Designing a minibinder against a Flavobacteriaceae lipocalin family protein

The surface this binder covers is mostly beta strand, with aromatic side chains scattered among charged ones and loops around the edges. The target is a lipocalin family protein from Flavobacteriaceae, and the binder is a helical protein of 92 residues.

Target sequence: MKKLTSFISKIASTLHIDLSDQEYSNSPLIGKWQAVSYTEKTYENGKLNDGDHFSYNEGRTFYIIFKKNGTFVQGERTENDVAEKISRKGTYSVENDKITLTYSGAPEGENTVILTFTITDDELTTHNDYERKDVDDVYRHISKRVFVKN

Starting binder: MTERELRRVVDEAADEAAERLGFYLDAQKGELFEEVKLKATSIVEKQVREGGATSITPDILREIYRAMRKRRFSEDEIREFLSILKRRAARQ

Predicted structure:
Amino acid sequence: MKKLTSFISKIASTLHIDLSDQEYSNSPLIGKWQAVSYTEKTYENGKLNDGDHFSYNEGRTFYIIFKKNGTFVQGERTENDVAEKISRKGTYSVENDKITLTYSGAPEGENTVILTFTITDDELTTHNDYERKDVDDVYRHISKRVFVKN
Amino acid sequence: MTERELRRVVDEAADEAAERLGFYLDAQKGELFEEVKLKATSIVEKQVREGGATSITPDILREIYRAMRKRRFSEDEIREFLSILKRRAARQ
Repeated sequence: MKKLTSFISKIASTLHIDLSDQEYSNSPLIGKWQAVSYTEKTYENGKLNDGDHFSYNEGRTFYIIFKKNGTFVQGERTENDVAEKISRKGTYSVENDKITLTYSGAPEGENTVILTFTITDDELTTHNDYERKDVDDVYRHISKRVFVKN
Repeated sequence: MTERELRRVVDEAADEAAERLGFYLDAQKGELFEEVKLKATSIVEKQVREGGATSITPDILREIYRAMRKRRFSEDEIREFLSILKRRAARQ
């Protein structure tokens, strides 16, 4: 047992095999994406409660970077436009049309967001569909972000 | 204060509130608070450009309160965020 485990570990270390890098190294998702628009709708017990839409611009910025090592960072540009501020980070995985973001610092069971995504010609679109049941009602939040690749 | 300075006050207050109240300790609540930040910035932009605001006015505070209520933040969370916002604005 110990000799076989050591042999396997030595082979993996020597070849520098990182399964997350292999899966993500050729993904069209890898890179920096700058948000250009945001749309949301909220529902209470199935009834539309609120809707909002805005374009990101000089006063409202947001970006996400997906790295080939399976990590991501998201943040905003600072007021001087020459530095970027990372606000949240973690790891990600991709399966079919889903991105699972796992945020660092959040407790297990509360640390993930699953996004549905599409990529077309350097445009990334993500959808989040979140539901929370309260004592007397059901809250649902649906959002969409559109990004362009830097 | 200019629009840029007011946005900075909002951003700094949001960072402090998120740290103190743990808004990013839940991934979905973190998403909702990111949206509150974007909404708060939009509210400030509108009040400055259309209303001539030069400070964090009661109208700005009320609109932020409504945005947080609609996203199911608690009264205590909202009160704390607005308190932080007022304190930071007063230091400018």

All structures and effects on binding come from prediction, so they are presumably reasonable guesses, but none is a measurement. Each candidate is built on and compared with the reference, the best design so far.

1. R4Q with R71Q produces weaker predicted binding. Binder Gln4, in helix 1, gains hydrogen bonds to target Glu79 and Asn80. In helix 3, however, Gln71 offers only a hydrogen bond to target Glu40 where arginine formed a salt bridge, and neighboring Arg72 loses its bridges to target Asp134 and Asp137. Weaker charge pairing may be the cost.

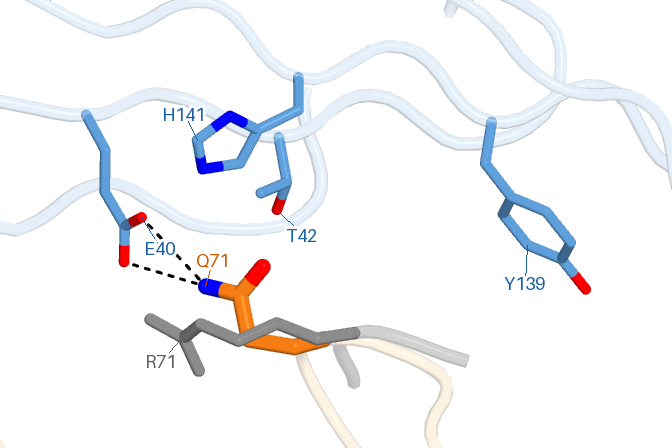
R71Q near target Glu40 and Tyr139, with the old side chain gray, the new one orange and target residues blue. Only one of the repeated predictions is pictured each time, with dashes for its possible hydrogen bonds; a bond that most other predictions lack is treated as absent in the text.

2. For L38H with R71Q, the result is a large predicted loss. Binder Leu38, in helix 2, had rested against target Phe54 and Tyr56, which plausibly prefer a nonpolar neighbor. This candidate cannot be placed reliably on the target, so there are no new contacts to interpret.

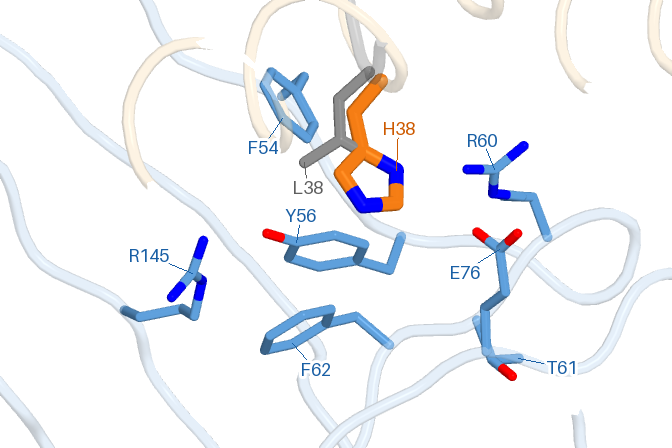
L38H beside target Phe54, Tyr56 and Arg60.

3. With L25K, E31L and L32I, predicted affinity improves greatly, and this becomes the reference. In helix 2, binder Leu31 packs against target Asn128, giving up the glutamate's links to Arg88, Arg145 and Tyr103, while binder Glu34 picks up Arg88. Ile32 keeps the contacts with target Tyr130 and His141, and loop position 25 still only grazes the target. Burying less charge may help, though the changes cannot be separated.

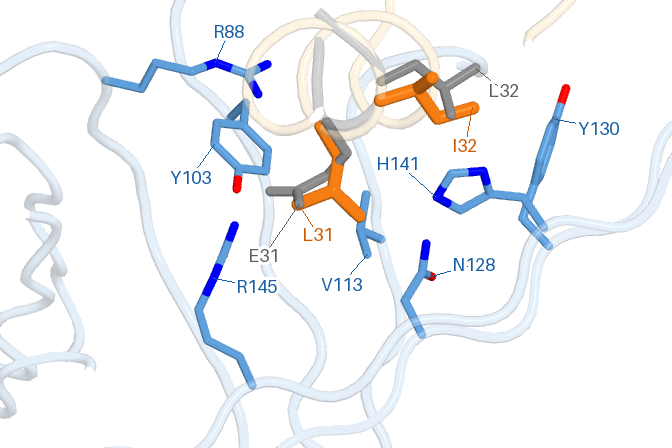
E31L and L32I near target Arg88, Asn128 and Tyr130.

4. The computed effect of A27G with R72G is a large reduction in binding. Binder position 27, at the start of helix 2, keeps its backbone hydrogen bond to target Glu110 but stops packing against Tyr103, Asn111 and Thr112. Loop position 72 loses its salt bridges to target Glu44, Asp134 and Asp137. Either loss could matter.

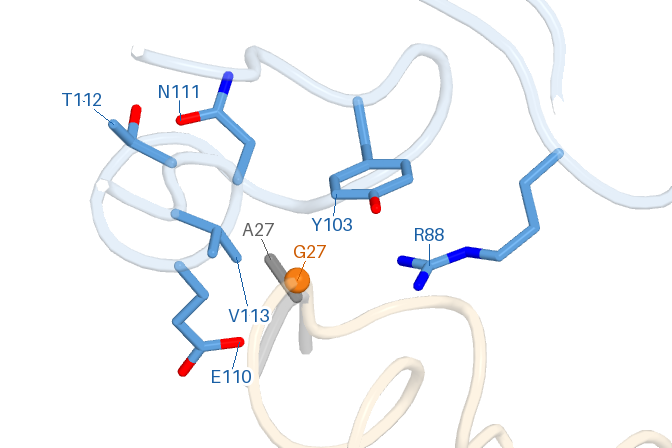
A27G among target Tyr103, Asn111 and Thr112.

5. A27G with G30A gives much weaker predicted binding. Binder Ala30, like the glycine before it, hardly reaches target Arg88, while Gly27 again loses the packing around target Tyr103. Since Arg72 is retained this time, suspicion falls on the missing methyl group, although G30A could contribute.

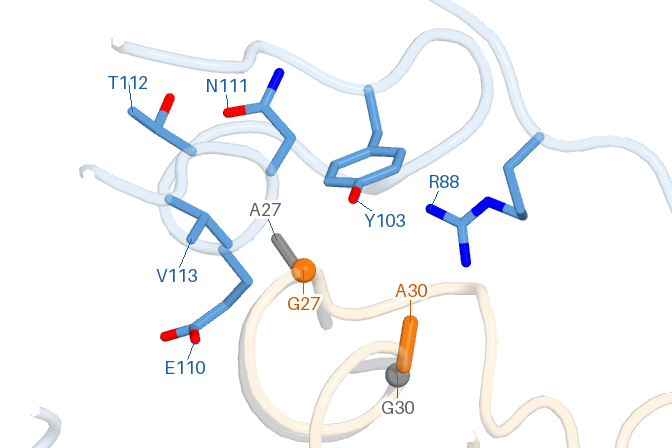
A27G and G30A near target Arg88 and Tyr103.

6. K25E, D26N and D59A together come out level with the reference in predicted binding. Binder position 25 skims the target's Gly105 to Glu110 loop with either charge, and position 59, in helix 3, makes no lasting contact. Asn26 removes a like-charge pairing with target Glu110, without evident benefit. The reference stays.

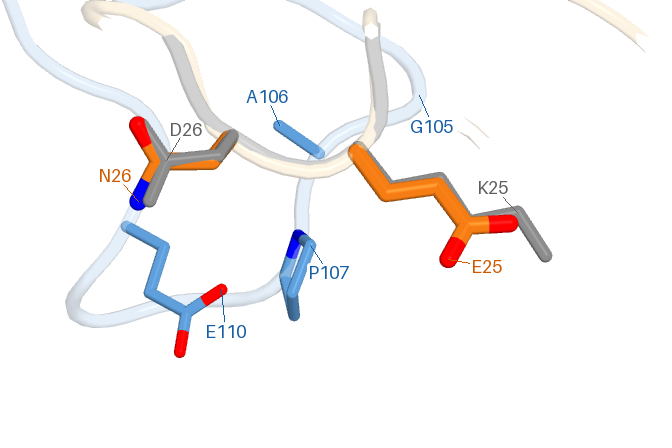
K25E and D26N beside target Ala106, Pro107 and Glu110.

7. For R4H, A27T and K70T, modelled affinity declines sharply. Binder His4 still reaches target Glu79, and Thr70 keeps Asn49 but loses Asp50. Thr27 retains only target Tyr103, dropping the backbone bond to Glu110, and adjacent Gln28 loses target Val113 and Asn128. A branched side chain may fit poorly here and unseat its neighbors.

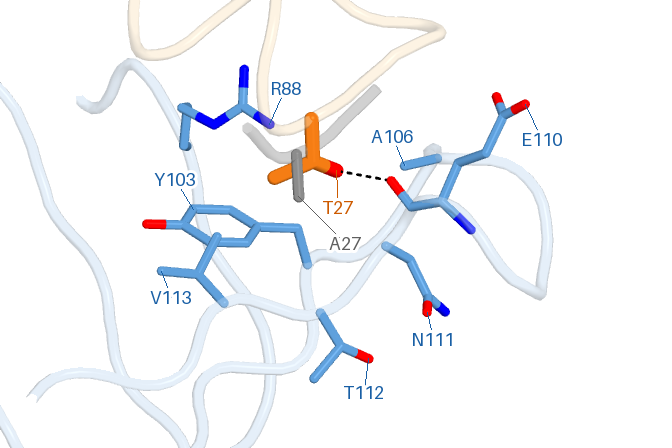
A27T near target Tyr103, Glu110 and Val113.

8. The predicted effect of D15Y with Q28I is reduced binding. In helix 1, binder Tyr15 gains a hydrogen bond to target Glu76 and turns a salt bridge with Lys85 into packing. In helix 2, Ile28 keeps target Tyr130 but loses Val113 and the hydrogen bond to Asn128. These contacts do not settle which change is responsible.

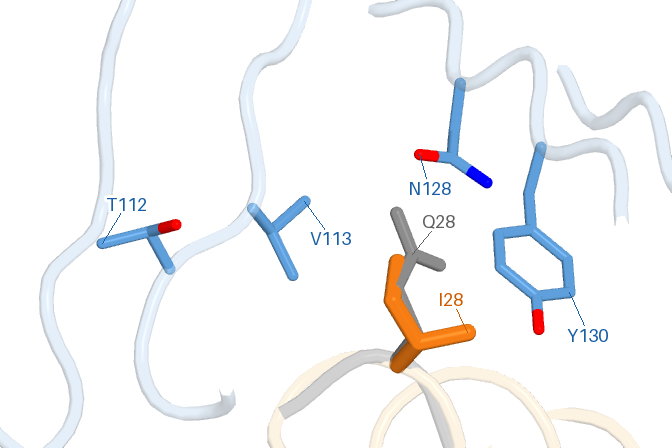
Q28I near target Val113, Asn128 and Tyr130.

9. R4V with S42I leaves predicted binding essentially unaltered, and neither is kept. Binder Val4 packs against target Glu79 instead of hydrogen bonding to its backbone, and position 42, in helix 2, touches target Phe54 as before. Both positions seem tolerant.

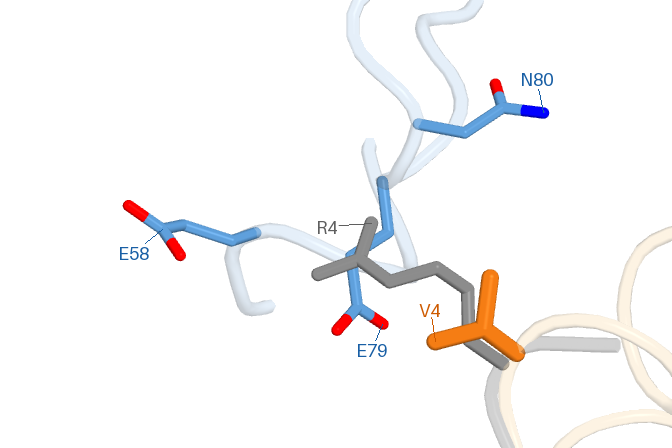
R4V near target Glu79 and Asn80.

10. For E45G with R71W, the prediction is a large loss. In helix 2, binder Gly45 gives up a salt bridge to target Arg60. Trp71 reaches target His141 but forfeits the bridges to Glu40 and Asp50. An aromatic ring probably cannot replace a positive charge among these acids, though glycine may also weaken the helix.

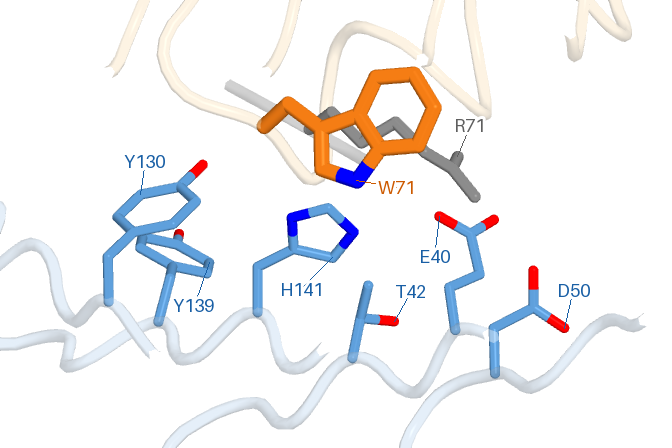
R71W among target Glu40, Asp50 and His141.

11. With D26N and E35I, predicted affinity improves, and both enter the reference. Binder Glu35, in helix 2, had hydrogen bonded to target Tyr38, His141 and Ser143 but sat near the like charge of Glu40. Ile35 instead packs against Tyr38 and Phe54, while binder Lys70 gains bridges to target Asp50 and Asp52. D26N also appeared in the neutral candidate 6, so the nonpolar residue against these rings is the likelier cause.

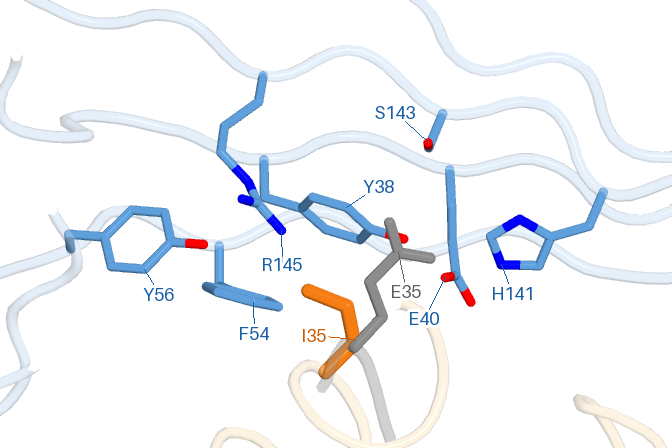
E35I beside target Tyr38, Glu40 and Phe54.

12. R7N, A27R and S42Y together reduce computed binding. In helix 1, binder Asn7 loses a salt bridge to target Glu79, while Tyr42 trades target Arg60 for Phe54, Ser55 and Asn57. Arg27 keeps the backbone bond to target Glu110 but brings positive charge close to Arg88. Repulsion and crowding there may outweigh the added contacts.

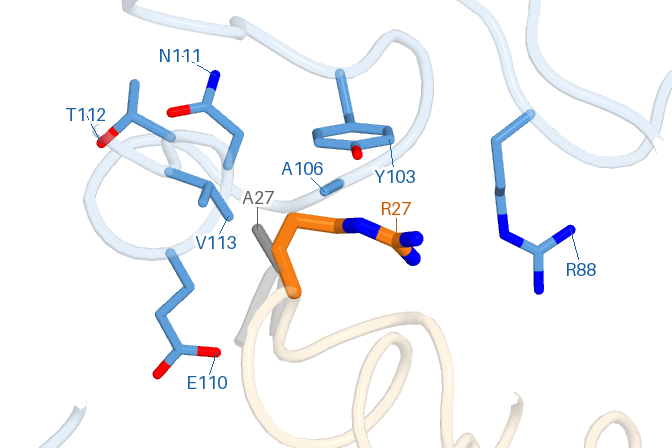
A27R near target Arg88, Tyr103 and Glu110.

13. R8M with T41V yields about the same predicted binding, so the reference stands. In helix 1, binder Met8 gains packing against target Glu79, while in helix 2, Val41 loses touch with target Arg60. These contacts may be minor, or they may cancel.

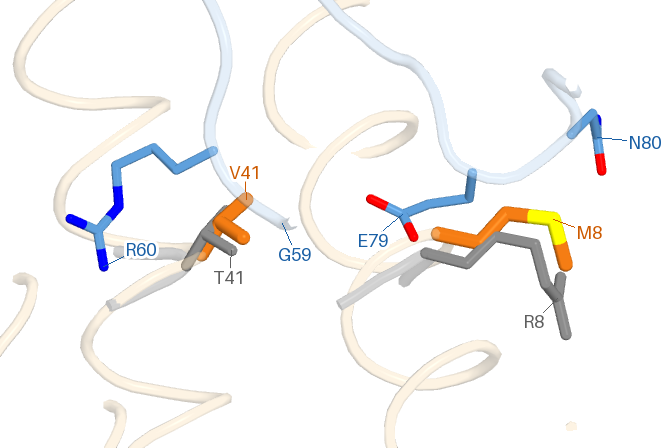
T41V and R8M near target Arg60 and Glu79.

14. For R4H with E34S, the modelled result is parity, and neither is adopted. Binder His4 lets go of target Asn80, and Ser34, in helix 2, loses the hydrogen bond to target Gln74. Neither contact appears essential.

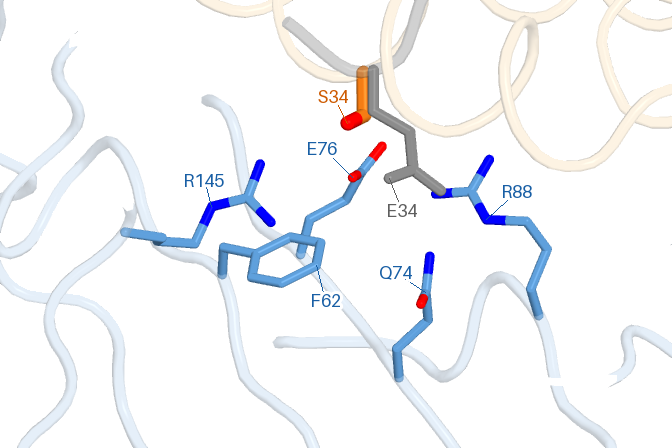
E34S near target Gln74, Glu76 and Arg145.

15. With D11E and L31A, predicted affinity holds steady and the reference remains. Binder position 11, in helix 1, only brushes target Thr78 either way, and Ala31 loses the leucine's packing against target Val113. If position 31 helped in candidate 3, removing glutamate probably mattered more than adding leucine.

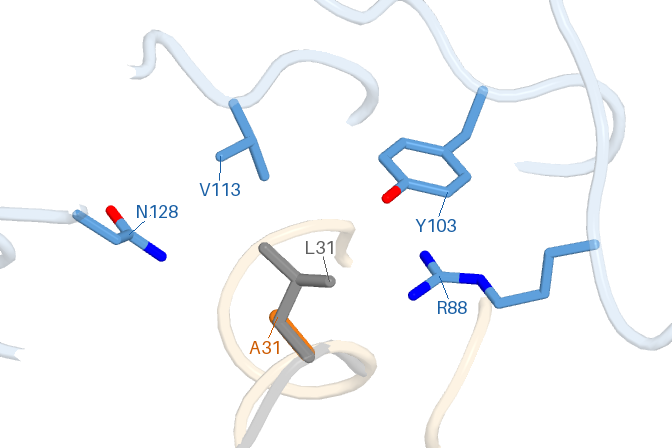
L31A near target Arg88, Val113 and Asn128.

16. The predicted effect of D11G, D15M and Q28D is neutral, and they are set aside. Binder positions 11 and 15 lose touch with the target, including a salt bridge to its Lys85. Asp28 keeps target Tyr130 but loses Val113 and Asn128, just as Ile28 did. Those losses alone therefore seem not to explain candidate 8.

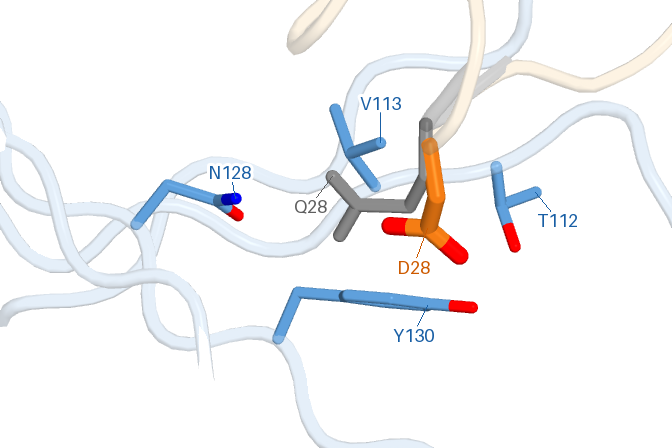
Q28D near target Val113, Asn128 and Tyr130.

17. A18F with N26Y produces tighter predicted binding and becomes the reference. In helix 1, binder Phe18 packs against target Arg88, where alanine made no lasting contact. Tyr26 replaces a glancing touch on target Glu110 with packing against Pro107 and Glu110, and its backbone hydrogen bonds to Arg88. Flat rings suit arginine and proline surfaces, so either change may contribute.

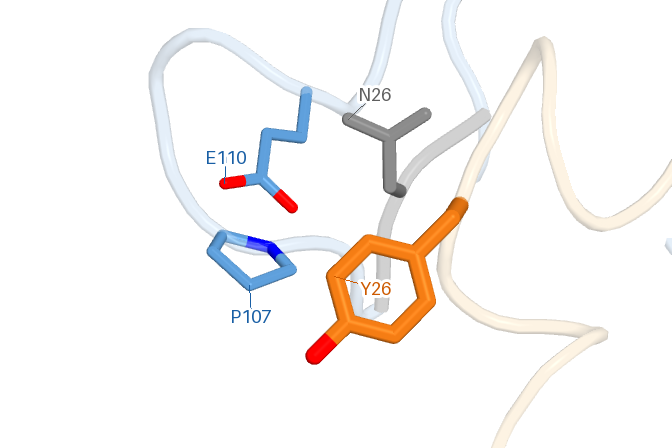
N26Y beside target Pro107 and Glu110.

18. For K70R with R72L, the result is a predicted loss. Binder Arg70 preserves the salt bridge to target Asp50. Leu72 packs against target Tyr130, Arg132 and Tyr139 but cannot bridge to Glu44, Asp134 and Asp137. As with glycine at this position, the missing charge is a likely cause.

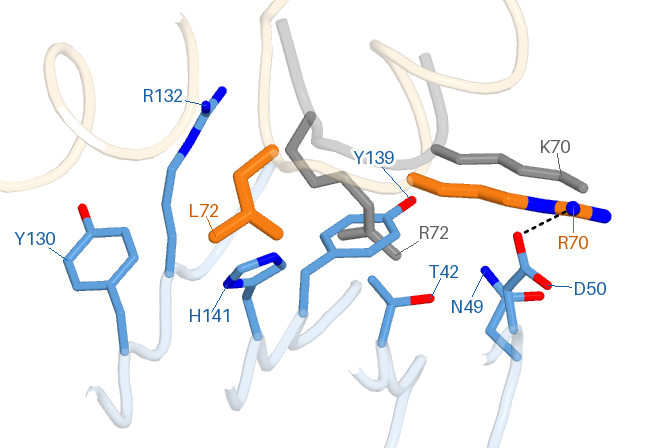
R72L and K70R near target Asp50, Arg132 and Tyr139.

The best design overall is candidate 17, which carries A18F, L25K, D26Y, E31L, L32I and E35I. It has a confidently modelled interface and is predicted to bind far better than the starting design.

Final binder: MTERELRRVVDEAADEAFERLGFYKYAQKGLIFEIVKLKATSIVEKQVREGGATSITPDILREIYRAMRKRRFSEDEIREFLSILKRRAARQ

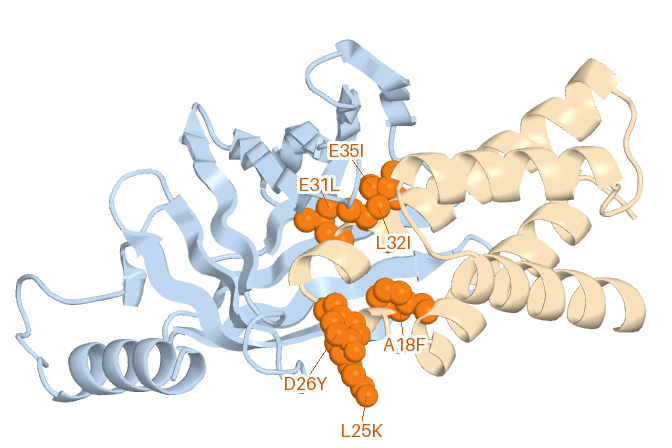
The final complex, with the target pale blue, the binder pale orange and side chains that differ from the start as orange spheres.

Because every candidate combines changes, preferences at single positions are inferences. The predictions favor a nonpolar face on binder helix 2, with Ile32 against target Tyr130, Ile35 against Tyr38 and Phe54, and Leu38 against Phe54 and Tyr56. They favor alanine at binder position 27, beside target Tyr103, where candidates with glycine, threonine or arginine all fall behind. Binder position 31 accepts leucine or alanine, and aromatic rings at 18 and 26 appear to suit target Arg88 and Pro107.

The predictions also favor arginine at binder position 71, facing target Glu40, and at 72, facing Glu44, Asp134 and Asp137. Binder positions 4, 11 and 25 look permissive. They argue against removing those two positive charges, resizing Ala27, or placing acids at 31 and 35, even when the acids offer attractive polar contacts.